# Mutating a minibinder against an HNH endonuclease

The target was an HNH endonuclease from Flavobacteriales, or possibly one domain of it. Its binding site lay along a helical stretch of aromatic, aliphatic and lysine side chains, bordered by strands and loops. The binder was a 64-residue miniprotein with two helices.

Target sequence: MSDSWKEYEAEGLIEKRSFLVSKDGLVKKLYTGQDKYKILEGAINNGYRAIWVTKADGKRTAKYVHKMVAETFLPNKDNKEYVVHLDHNKLNNAMDNLKWATLDEWKEHNKDLFRMMKGRSRLDSIPNSKLTEAQVIRLKKKLIDPNRKTKISTLAKQFNISQGQVYRILRGENWAHIEVKKD

Starting binder: MDGYTVEELFDMAMNYQEQMEVLEDMLEDGDLYSEEEKKGMRKMIAILLAKQQEILNALEDEFQ

Here is the predicted structure of the unmutated complex.
């Protein structure tokens, strides 16, 4: 596996060419005055594995490991701008799990995750509703507040449901099992 | 939303999702936490959900 590590060219960094990236999504660095590379785990930034680096101007920035792997190991003849994780695990940065993508391909790849996030709201609700249990708790607390000044139409917009659905919740026709206390 | 790409907005929504899932898991182990702590967790979930829904609504046309 001696050819699984390649030098990563990090433009704008103080220590150019001090990083090696592997096909398996590992990063290691040779520090000034050291004779061996050290594996960098980095940090999690918005769910992605990232290495924090110092730019030539002294400011710190994040370099995302998945982009480093793709730039180093994956051909990009069409100059695509996005990198997708094929298994949707943002921490699995092996080259075999990464693919360059156009915006449209990126959107198609993430369409099921987008639907899952919207459907998580539906899966958390007992009736066939866009609301989760947590959203219902928040909405019910607002509805029972005697000092509420927010209109029903505004609440409907805030919770991304129809005014009819808000009224059904208020009348106890939906989500009646969710109890909220007056504070 | 100004200044964020579609990818950045989607990642923010995913991050909110992950944060809510952690808090929900903690609430399922509710015997470990005081009622005041659990009240705080539910409040945070509500805030995160509102932020996430705003992003998902902004992204809706991108994912038709």
């Amino acid at each position: 596996m001696s050819d699984s590590w390649k030098e990563y060219e990090a433009e704008g960094l103080i220590e150019k060419r001090s990083f090696l990236v592997s096909k398996d999504g590992l990063v290691k660095k040779l520090y000034t005055g050291q004779d061996k590379y050290k594996i960098l785990e980095g940090a999690i930034n918005n769910g992605y594995r990232a290495i924090w680096v110092t730019k030539a101007d002294g400011k710190r920035t994040a370099k995302y490991v998945h982009k480093m792997v793709a730039e180093t190991f994956l051909p990009n003849k069409d100059n695509k701008e996005y990198v997708v994780h094929l298994d949707h695990n943002k921490l699995n940065n092996a080259m075999d799990n990464l693919k360059w993508a156009t915006l449209d391909e990126w959107k198609e790849h993430n369409k099921d995750l987008f639907r899952m996030m919207k459907g998580r709201s539906r899966l958390d609700s007992i009736p066939n509703s866009k609301l989760t249990e947590a959203q219902v708790i928040r909405l019910k607390k607002k509805l029972i507040d005697p000092n509420r000044k927010t209109k029903i139409s505004t609440l409907a917009k805030q919770f991304n449901i129809s005014q009819g659905q808000v009224y059904r919740i208020l009348r106890g026709e939906n989500w009646a099992h969710i109890e909220v206390k007056k504070d | 939303m100004d200044g964020y790409t579609v990818e950045e907005l989607f990642d923010m929504a995913m991050n909110y999702q992950e944060q809510m899932e952690v808090l929900e898991d903690m609430l399922e182990d509710g015997d470990l936490y005081s009622e005041e702590e659990k009240k705080g967790m539910r409040k945070m979930i509500a805030i995160l959900l509102a932020k996430q829904q705003e992003i998902l609504n902004a992204l809706e046309d991108e994912f038709q």

All structures and binding outcomes here were computed, not measured. Each round mutated the working design, meaning the best binder up to that point.

## Round 1: Q17D, L56Q, E60L

The binder's Gln17 rested on target Met117, its Leu56 lay against Phe114, Met117 and Lys118, and its Glu60 grazed Phe114 and Lys118. Following these mutations, predicted binding was reduced, and the starting design stayed. No reliable pose emerged, but a polar glutamine may have been a poor cover for the greasy patch under Leu56.

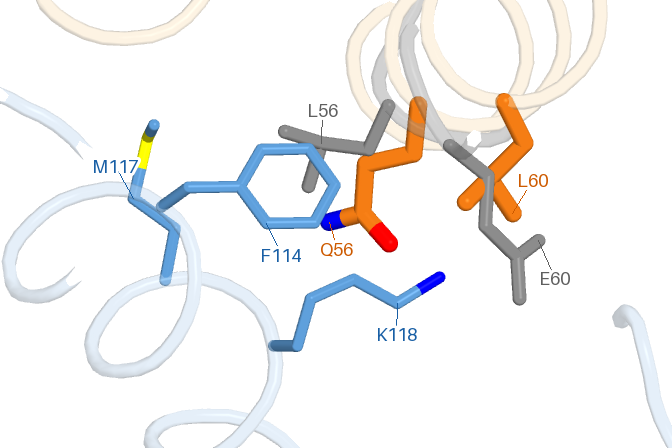
L56Q and E60L overlaid on the earlier pose, with old side chains gray, new ones orange, and target Phe114, Met117 and Lys118 blue. The close-ups each come from a single predicted structure, whose polar contacts are dashed; a bond that most other predictions lack is treated as absent in the text.

## Round 2: M20E, F63E

Binder Met20 brushed target Arg120, while binder Phe63 nestled among Trp106, Lys107, Asn110, Lys111 and Phe114. The outcome was a predicted loss of binding, with no dependable pose. Despite the nearby lysines, glutamate probably could not replace the ring's packing.

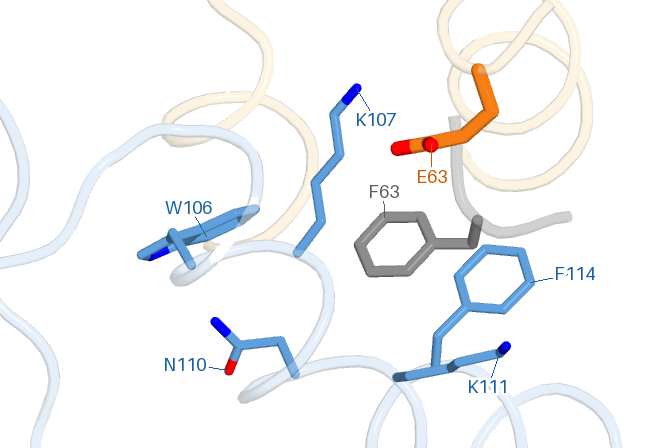
F63E overlaid on the earlier pose, near target Trp106, Lys107 and Phe114.

## Round 3: L49Q, A50V, F63Q

Binder Phe63 left its niche beside target Phe114 again, and Leu49 and Ala50 of the binder had no lasting contacts to lose. In terms of predicted binding, this was a step backward. The variant could not be placed reliably, and the missing ring was again the likeliest cause.

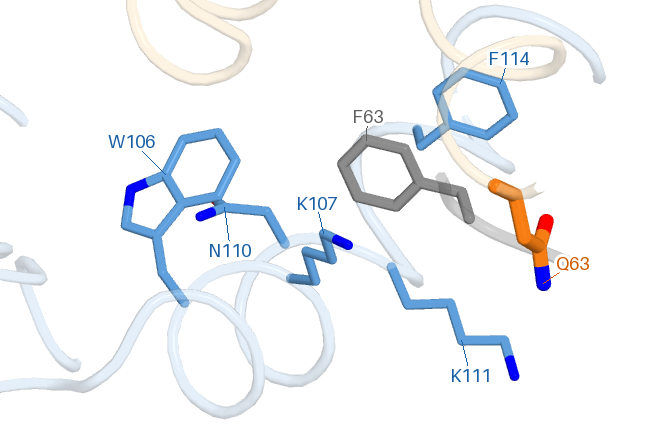
F63Q overlaid on the earlier pose, near target Asn110, Lys111 and Phe114.

## Round 4: N15D, L56F

Binder Asn15 only skimmed target Asn46, whereas binder Leu56 covered Phe114, Met117 and Lys118. Binding was modelled for the pair, which hurt it and left the pose uncertain. Phenylalanine is hydrophobic too, so shape may have mattered at position 56, although N15D could also have contributed.

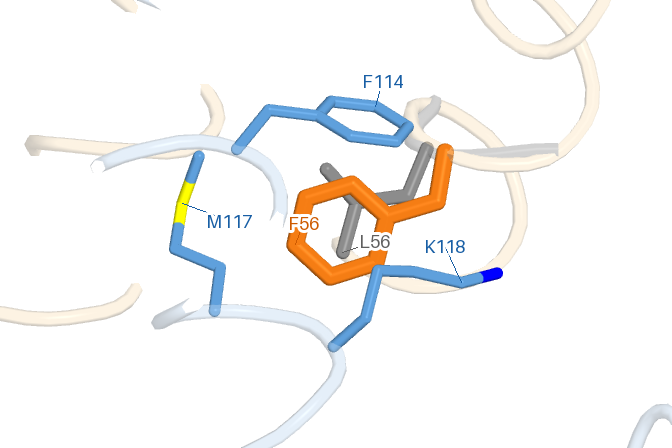
L56F overlaid on the earlier pose, against target Phe114, Met117 and Lys118.

## Round 5: E7Y, E60Q

Binder Glu7 leaned on target Tyr82 and Trp106, and binder Glu60 sat at the edge of Phe114 and Lys118. The prediction came back about unchanged, so neither mutation was kept. Tyr7 met the same partners in a shifted pose. The salt bridge to target Lys90 passed from binder Asp11 to Glu18, and binder Val6 left Trp106, suggesting an even trade.

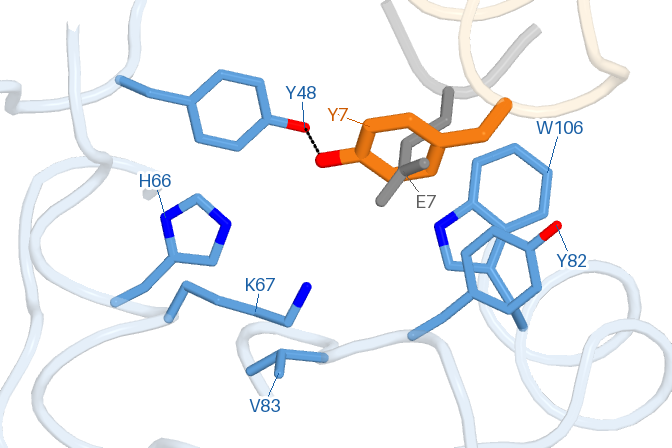
E7Y beside target Tyr48, Tyr82 and Trp106.

## Round 6: Q17V, E24L

Binder Gln17 touched target Met117, and binder Glu24 formed a salt bridge with Arg120. Following the two swaps, computed binding fell, and no trustworthy pose was found. Valine, like the earlier aspartate, is short and a weak helix former, which may have been a handicap at position 17.

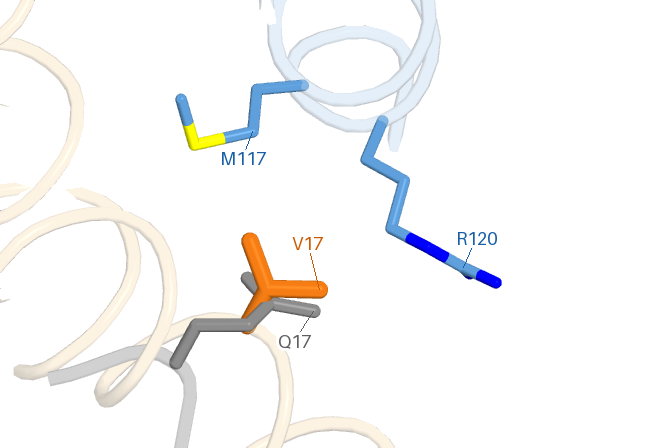
Q17V beside target Met117 and Arg120.

## Round 7: Q17Y, E24K

The same binder residues changed again, Gln17 on target Met117 and Glu24 opposite target Arg120. The outcome was a predicted gain, and this became the working design.

The pose shifted, and Tyr17 spread across target Met116, Met117 and Arg120, hydrogen bonding to the arginine. Binder Lys24 hydrogen bonded to target Ser125 and touched Pro127, while binder Leu59 reached Phe114. A long ring with a polar tip plausibly suited this mixed surface, though neither mutation was tested alone.

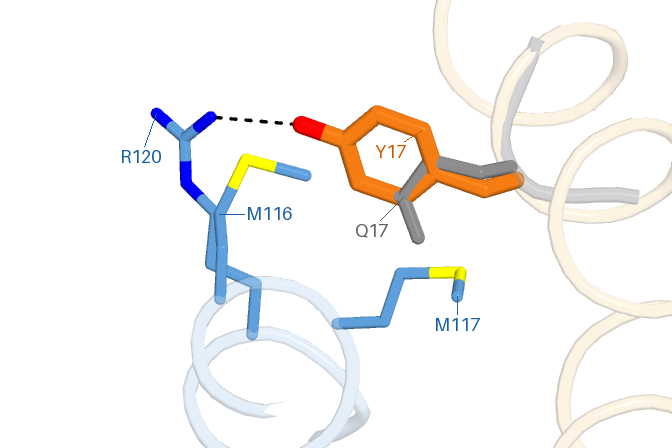
Q17Y with target Met116, Met117 and Arg120, the old binder overlaid on the new pose.

## Round 8: I45L, L49Y

Binder Ile45 now contacted target Ile126, and binder Leu49 lay along Ser121, Arg122 and Leu123. For modelled binding, the pair was neither a gain nor a loss, and it was set aside. Leu45 kept target Ile126 and Tyr49 kept target Ser121 and Leu123. Despite some added packing elsewhere, these looked like equivalent ways to cover the loop.

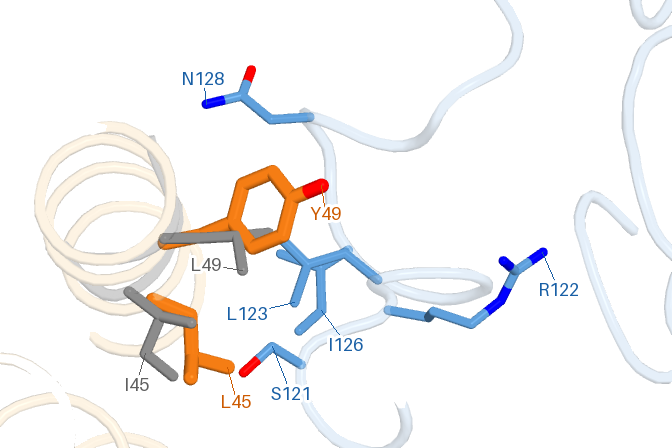
L49Y and I45L near target Ser121, Leu123 and Ile126.

## Round 9: E7P, E62D

Binder Glu7 lay against target Tyr82 and Trp106, and binder Glu62 paired with Lys107. Binding was computed for these mutations, which helped, and both were carried forward.

In an adjusted pose, Pro7 added target Leu103 to its aromatic partners, Asp62 preserved the salt bridge, and binder Met14 reached target Leu113. Proline is often tolerated near the start of a helix, and its compact ring may have suited this nonpolar corner, though E62D could share the credit.

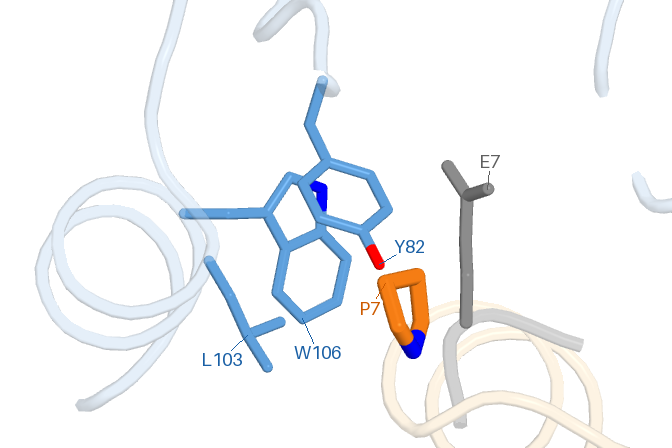
E7P against target Tyr82, Leu103 and Trp106.

## Round 10: V6L, F10H

Binder Val6 lightly touched target Leu103, Trp106 and Lys107, while binder Phe10 sat amid Trp106, Asn110, Leu113, Phe114 and Met117. The prediction was for far weaker binding than the working design, with no credible pose. Histidine was probably too polar for that largely hydrophobic pocket, and the larger Leu6 may have added crowding.

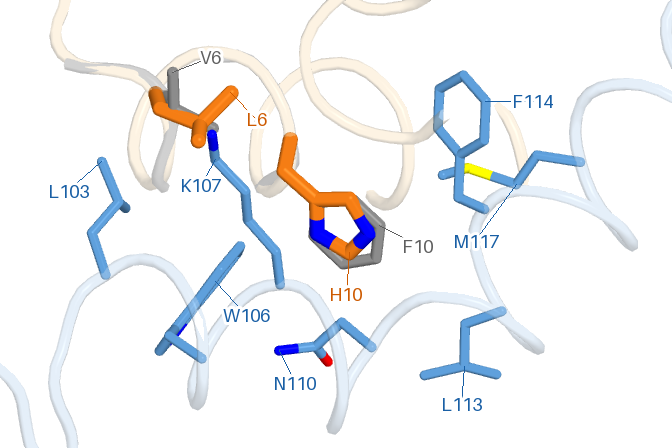
F10H and V6L overlaid on the earlier pose, near target Leu103, Trp106, Leu113 and Phe114.

## Round 11: D11E, E28S, L59V

Binder Asp11 hydrogen bonded to target Tyr48 and paired with Lys90. Binder Glu28 grazed Pro127, and binder Leu59 rested on Phe114. Following these changes, predicted binding was reduced. Yet Glu11 and Val59 kept their partners, Ser28 brushed target Asn174, and packing grew elsewhere, so the contacts did not explain the loss.

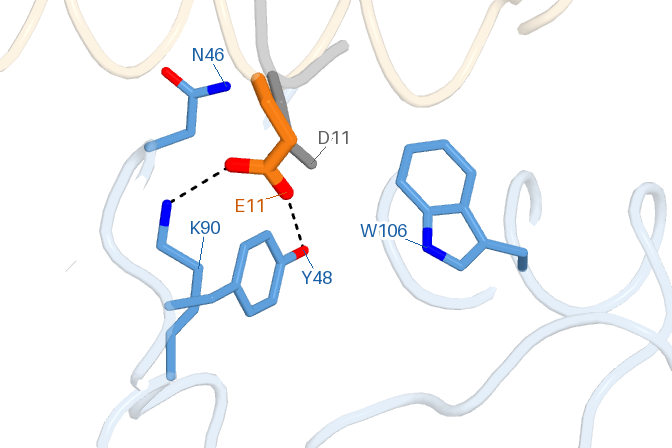
D11E beside target Tyr48 and Lys90.

## Round 12: M20L, E21D

Neither Met20 nor Glu21 of the binder held a consistent target contact. The outcome was no real change in predicted binding, and the working design stood. The replacements were equally unengaged, which probably explained the tie, although binder Gln52 lost a hydrogen bond to target Ser121.

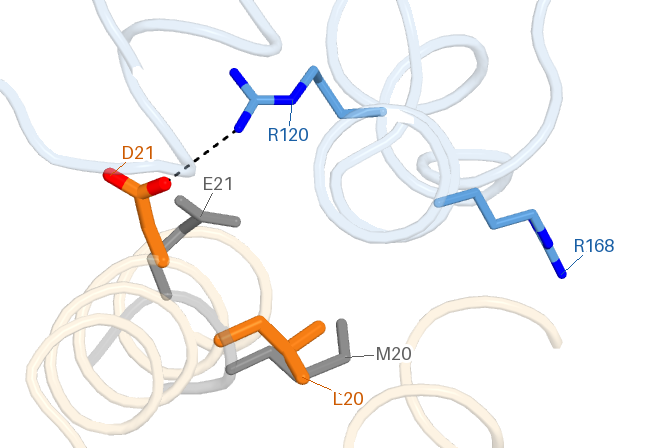
E21D and M20L with target Arg120 and Arg168.

## Round 13: E28N, L49Y, Q52M

Binder Glu28 skimmed target Pro127, binder Leu49 lined Ser121, Arg122 and Leu123, and binder Gln52 hydrogen bonded to Ser121. In terms of predicted binding, the trio was an improvement, and it was adopted.

Tyr49 lay on target Ser121 and Arg122, while Asn28 and Met52 only grazed target Pro127 and Met117, respectively. The pose moved, pairing binder Glu21 with target Arg120. Binder Lys24 bonded to the backbone of Ser121 but came near Arg120's like charge. Since L49Y had brought no gain in round 8, the benefit may have depended on its new companions and this repositioning.

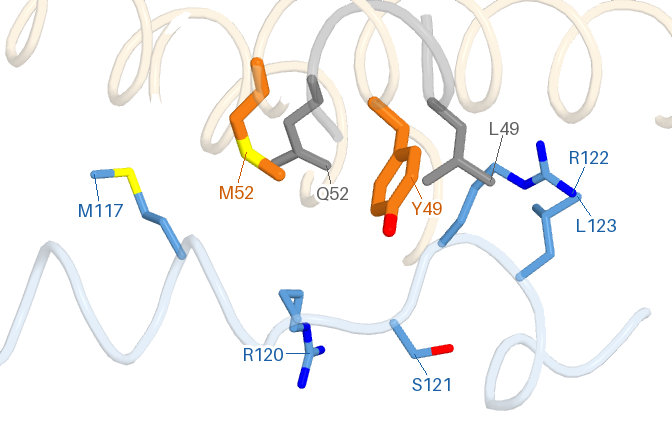
L49Y and Q52M near target Met117, Ser121 and Arg122.

## Round 14: L27T, D29E, F63Y

Binder Leu27 touched target Ile126, binder Asp29 had no regular partner, and binder Phe63 lay against Lys107, Asn110, Lys111 and Phe114. Binding was modelled for this set, which hurt it badly.

In the altered pose, Thr27 lost its contact, Glu29 made none, and Tyr63 slipped off target Asn110. Binder Lys24 and Gln53 also lost hydrogen bonds to the target backbone. The added hydroxyl, the missing leucine or both may have unseated the binder.

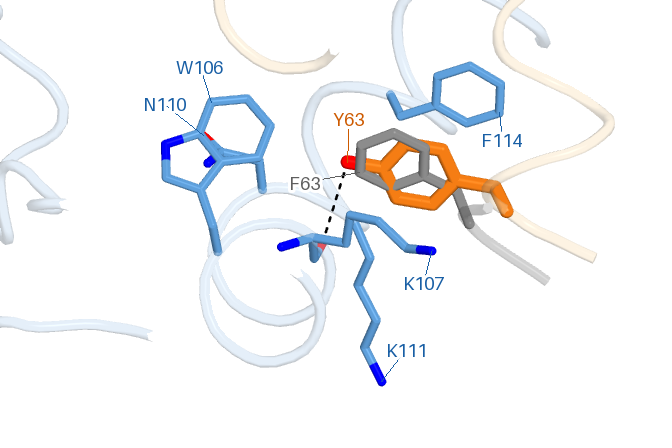
F63Y among target Lys107, Asn110, Lys111 and Phe114.

## Round 15: E21M, D31G, L56E

Binder Glu21 paired with target Arg120, binder Asp31 touched Gln165, and binder Leu56 covered Phe114, Met117 and Lys118. The prediction came back much weaker, and the variant was dropped.

Met21 gave up the salt bridge and Gly31 lost contact. Glu56 formed salt bridges with target Lys118 and Arg122 but abandoned Phe114 and Met117. The new charge pairs apparently could not repay those combined losses.

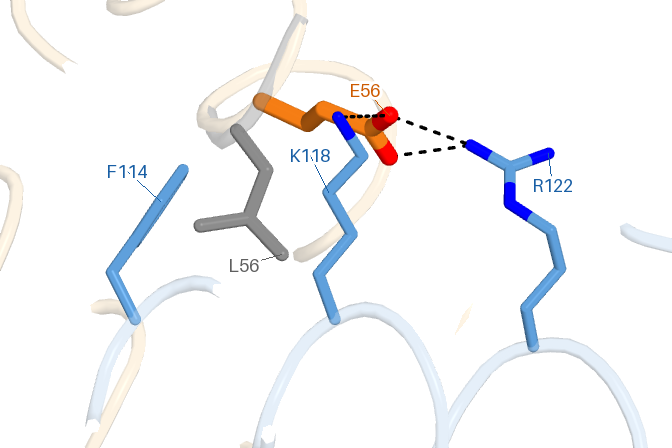
L56E with target Phe114, Lys118 and Arg122, the old binder overlaid on the new pose.

## Round 16: E21D, K24S, N57D

Binder Glu21 paired with target Arg120, with binder Lys24 close to that same positive charge and bonded to Ser121's backbone. Binder Asn57 hydrogen bonded to target Lys118. Following these mutations, predicted binding was enhanced, and all were kept.

As the pose shifted, Asp21 bridged target Arg120 and Arg168, Ser24 hydrogen bonded to Arg120 and touched target Ile126, and Asp57 formed a salt bridge with Lys118. Better charge matching was the likely reason. E21D had brought no gain in round 12, so any benefit from it probably depended on context.

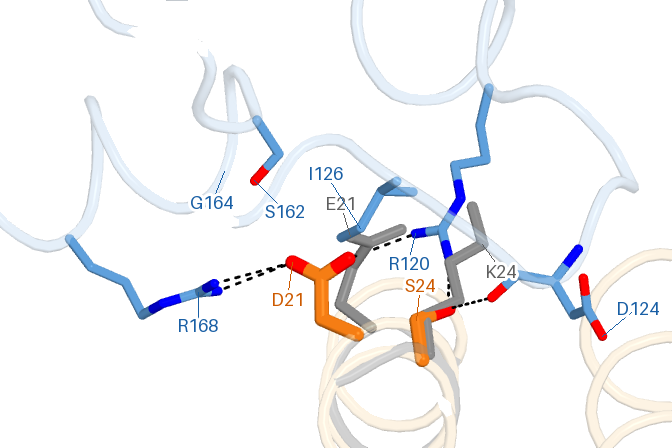
K24S and E21D with target Arg120, Ile126 and Arg168, the old binder overlaid on the new pose.

## The final design

Round 16 gave the best design overall, predicted to bind far better than the start and with a confidently modelled interface. It carried E7P, Q17Y, E21D, E24S, E28N, L49Y, Q52M, N57D and E62D.

Final binder: MDGYTVPELFDMAMNYYEQMDVLSDMLNDGDLYSEEEKKGMRKMIAILYAKMQEILDALEDDFQ

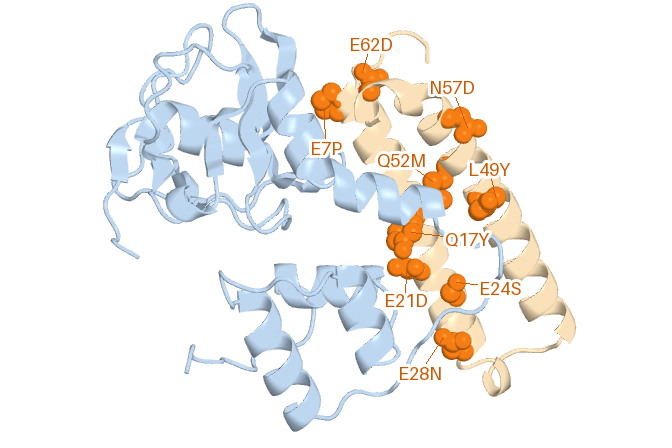
The final complex, with the target pale blue, the binder pale orange, and side chains that differ from the start as orange spheres.

## What this target wants from a binder

The predictions favored a hydrophobic center of binder Phe10, Leu56 and Phe63, laid over the target helix from Trp106 to Lys118. Around it, they favored a compact proline at binder position 7 and a tyrosine at 17 reaching across target Met116, Met117 and Arg120.

At the rim, they favored acidic binder residues facing basic target ones: Asp11 with Lys90, Glu18 with Arg168 and Arg171, Asp21 with Arg120 and Arg168, Asp57 and Glu60 with Lys118, and Asp62 with Lys107. A small, neutral serine at binder position 24 fitted beside Arg120.

The changes to avoid were polar replacements in the center, even charge-matched ones, and short side chains at position 17. Variants carrying the seemingly mild L56F, F63Y or D11E also lost predicted binding. Because mutations always came in groups, each of these single-position preferences remains an inference.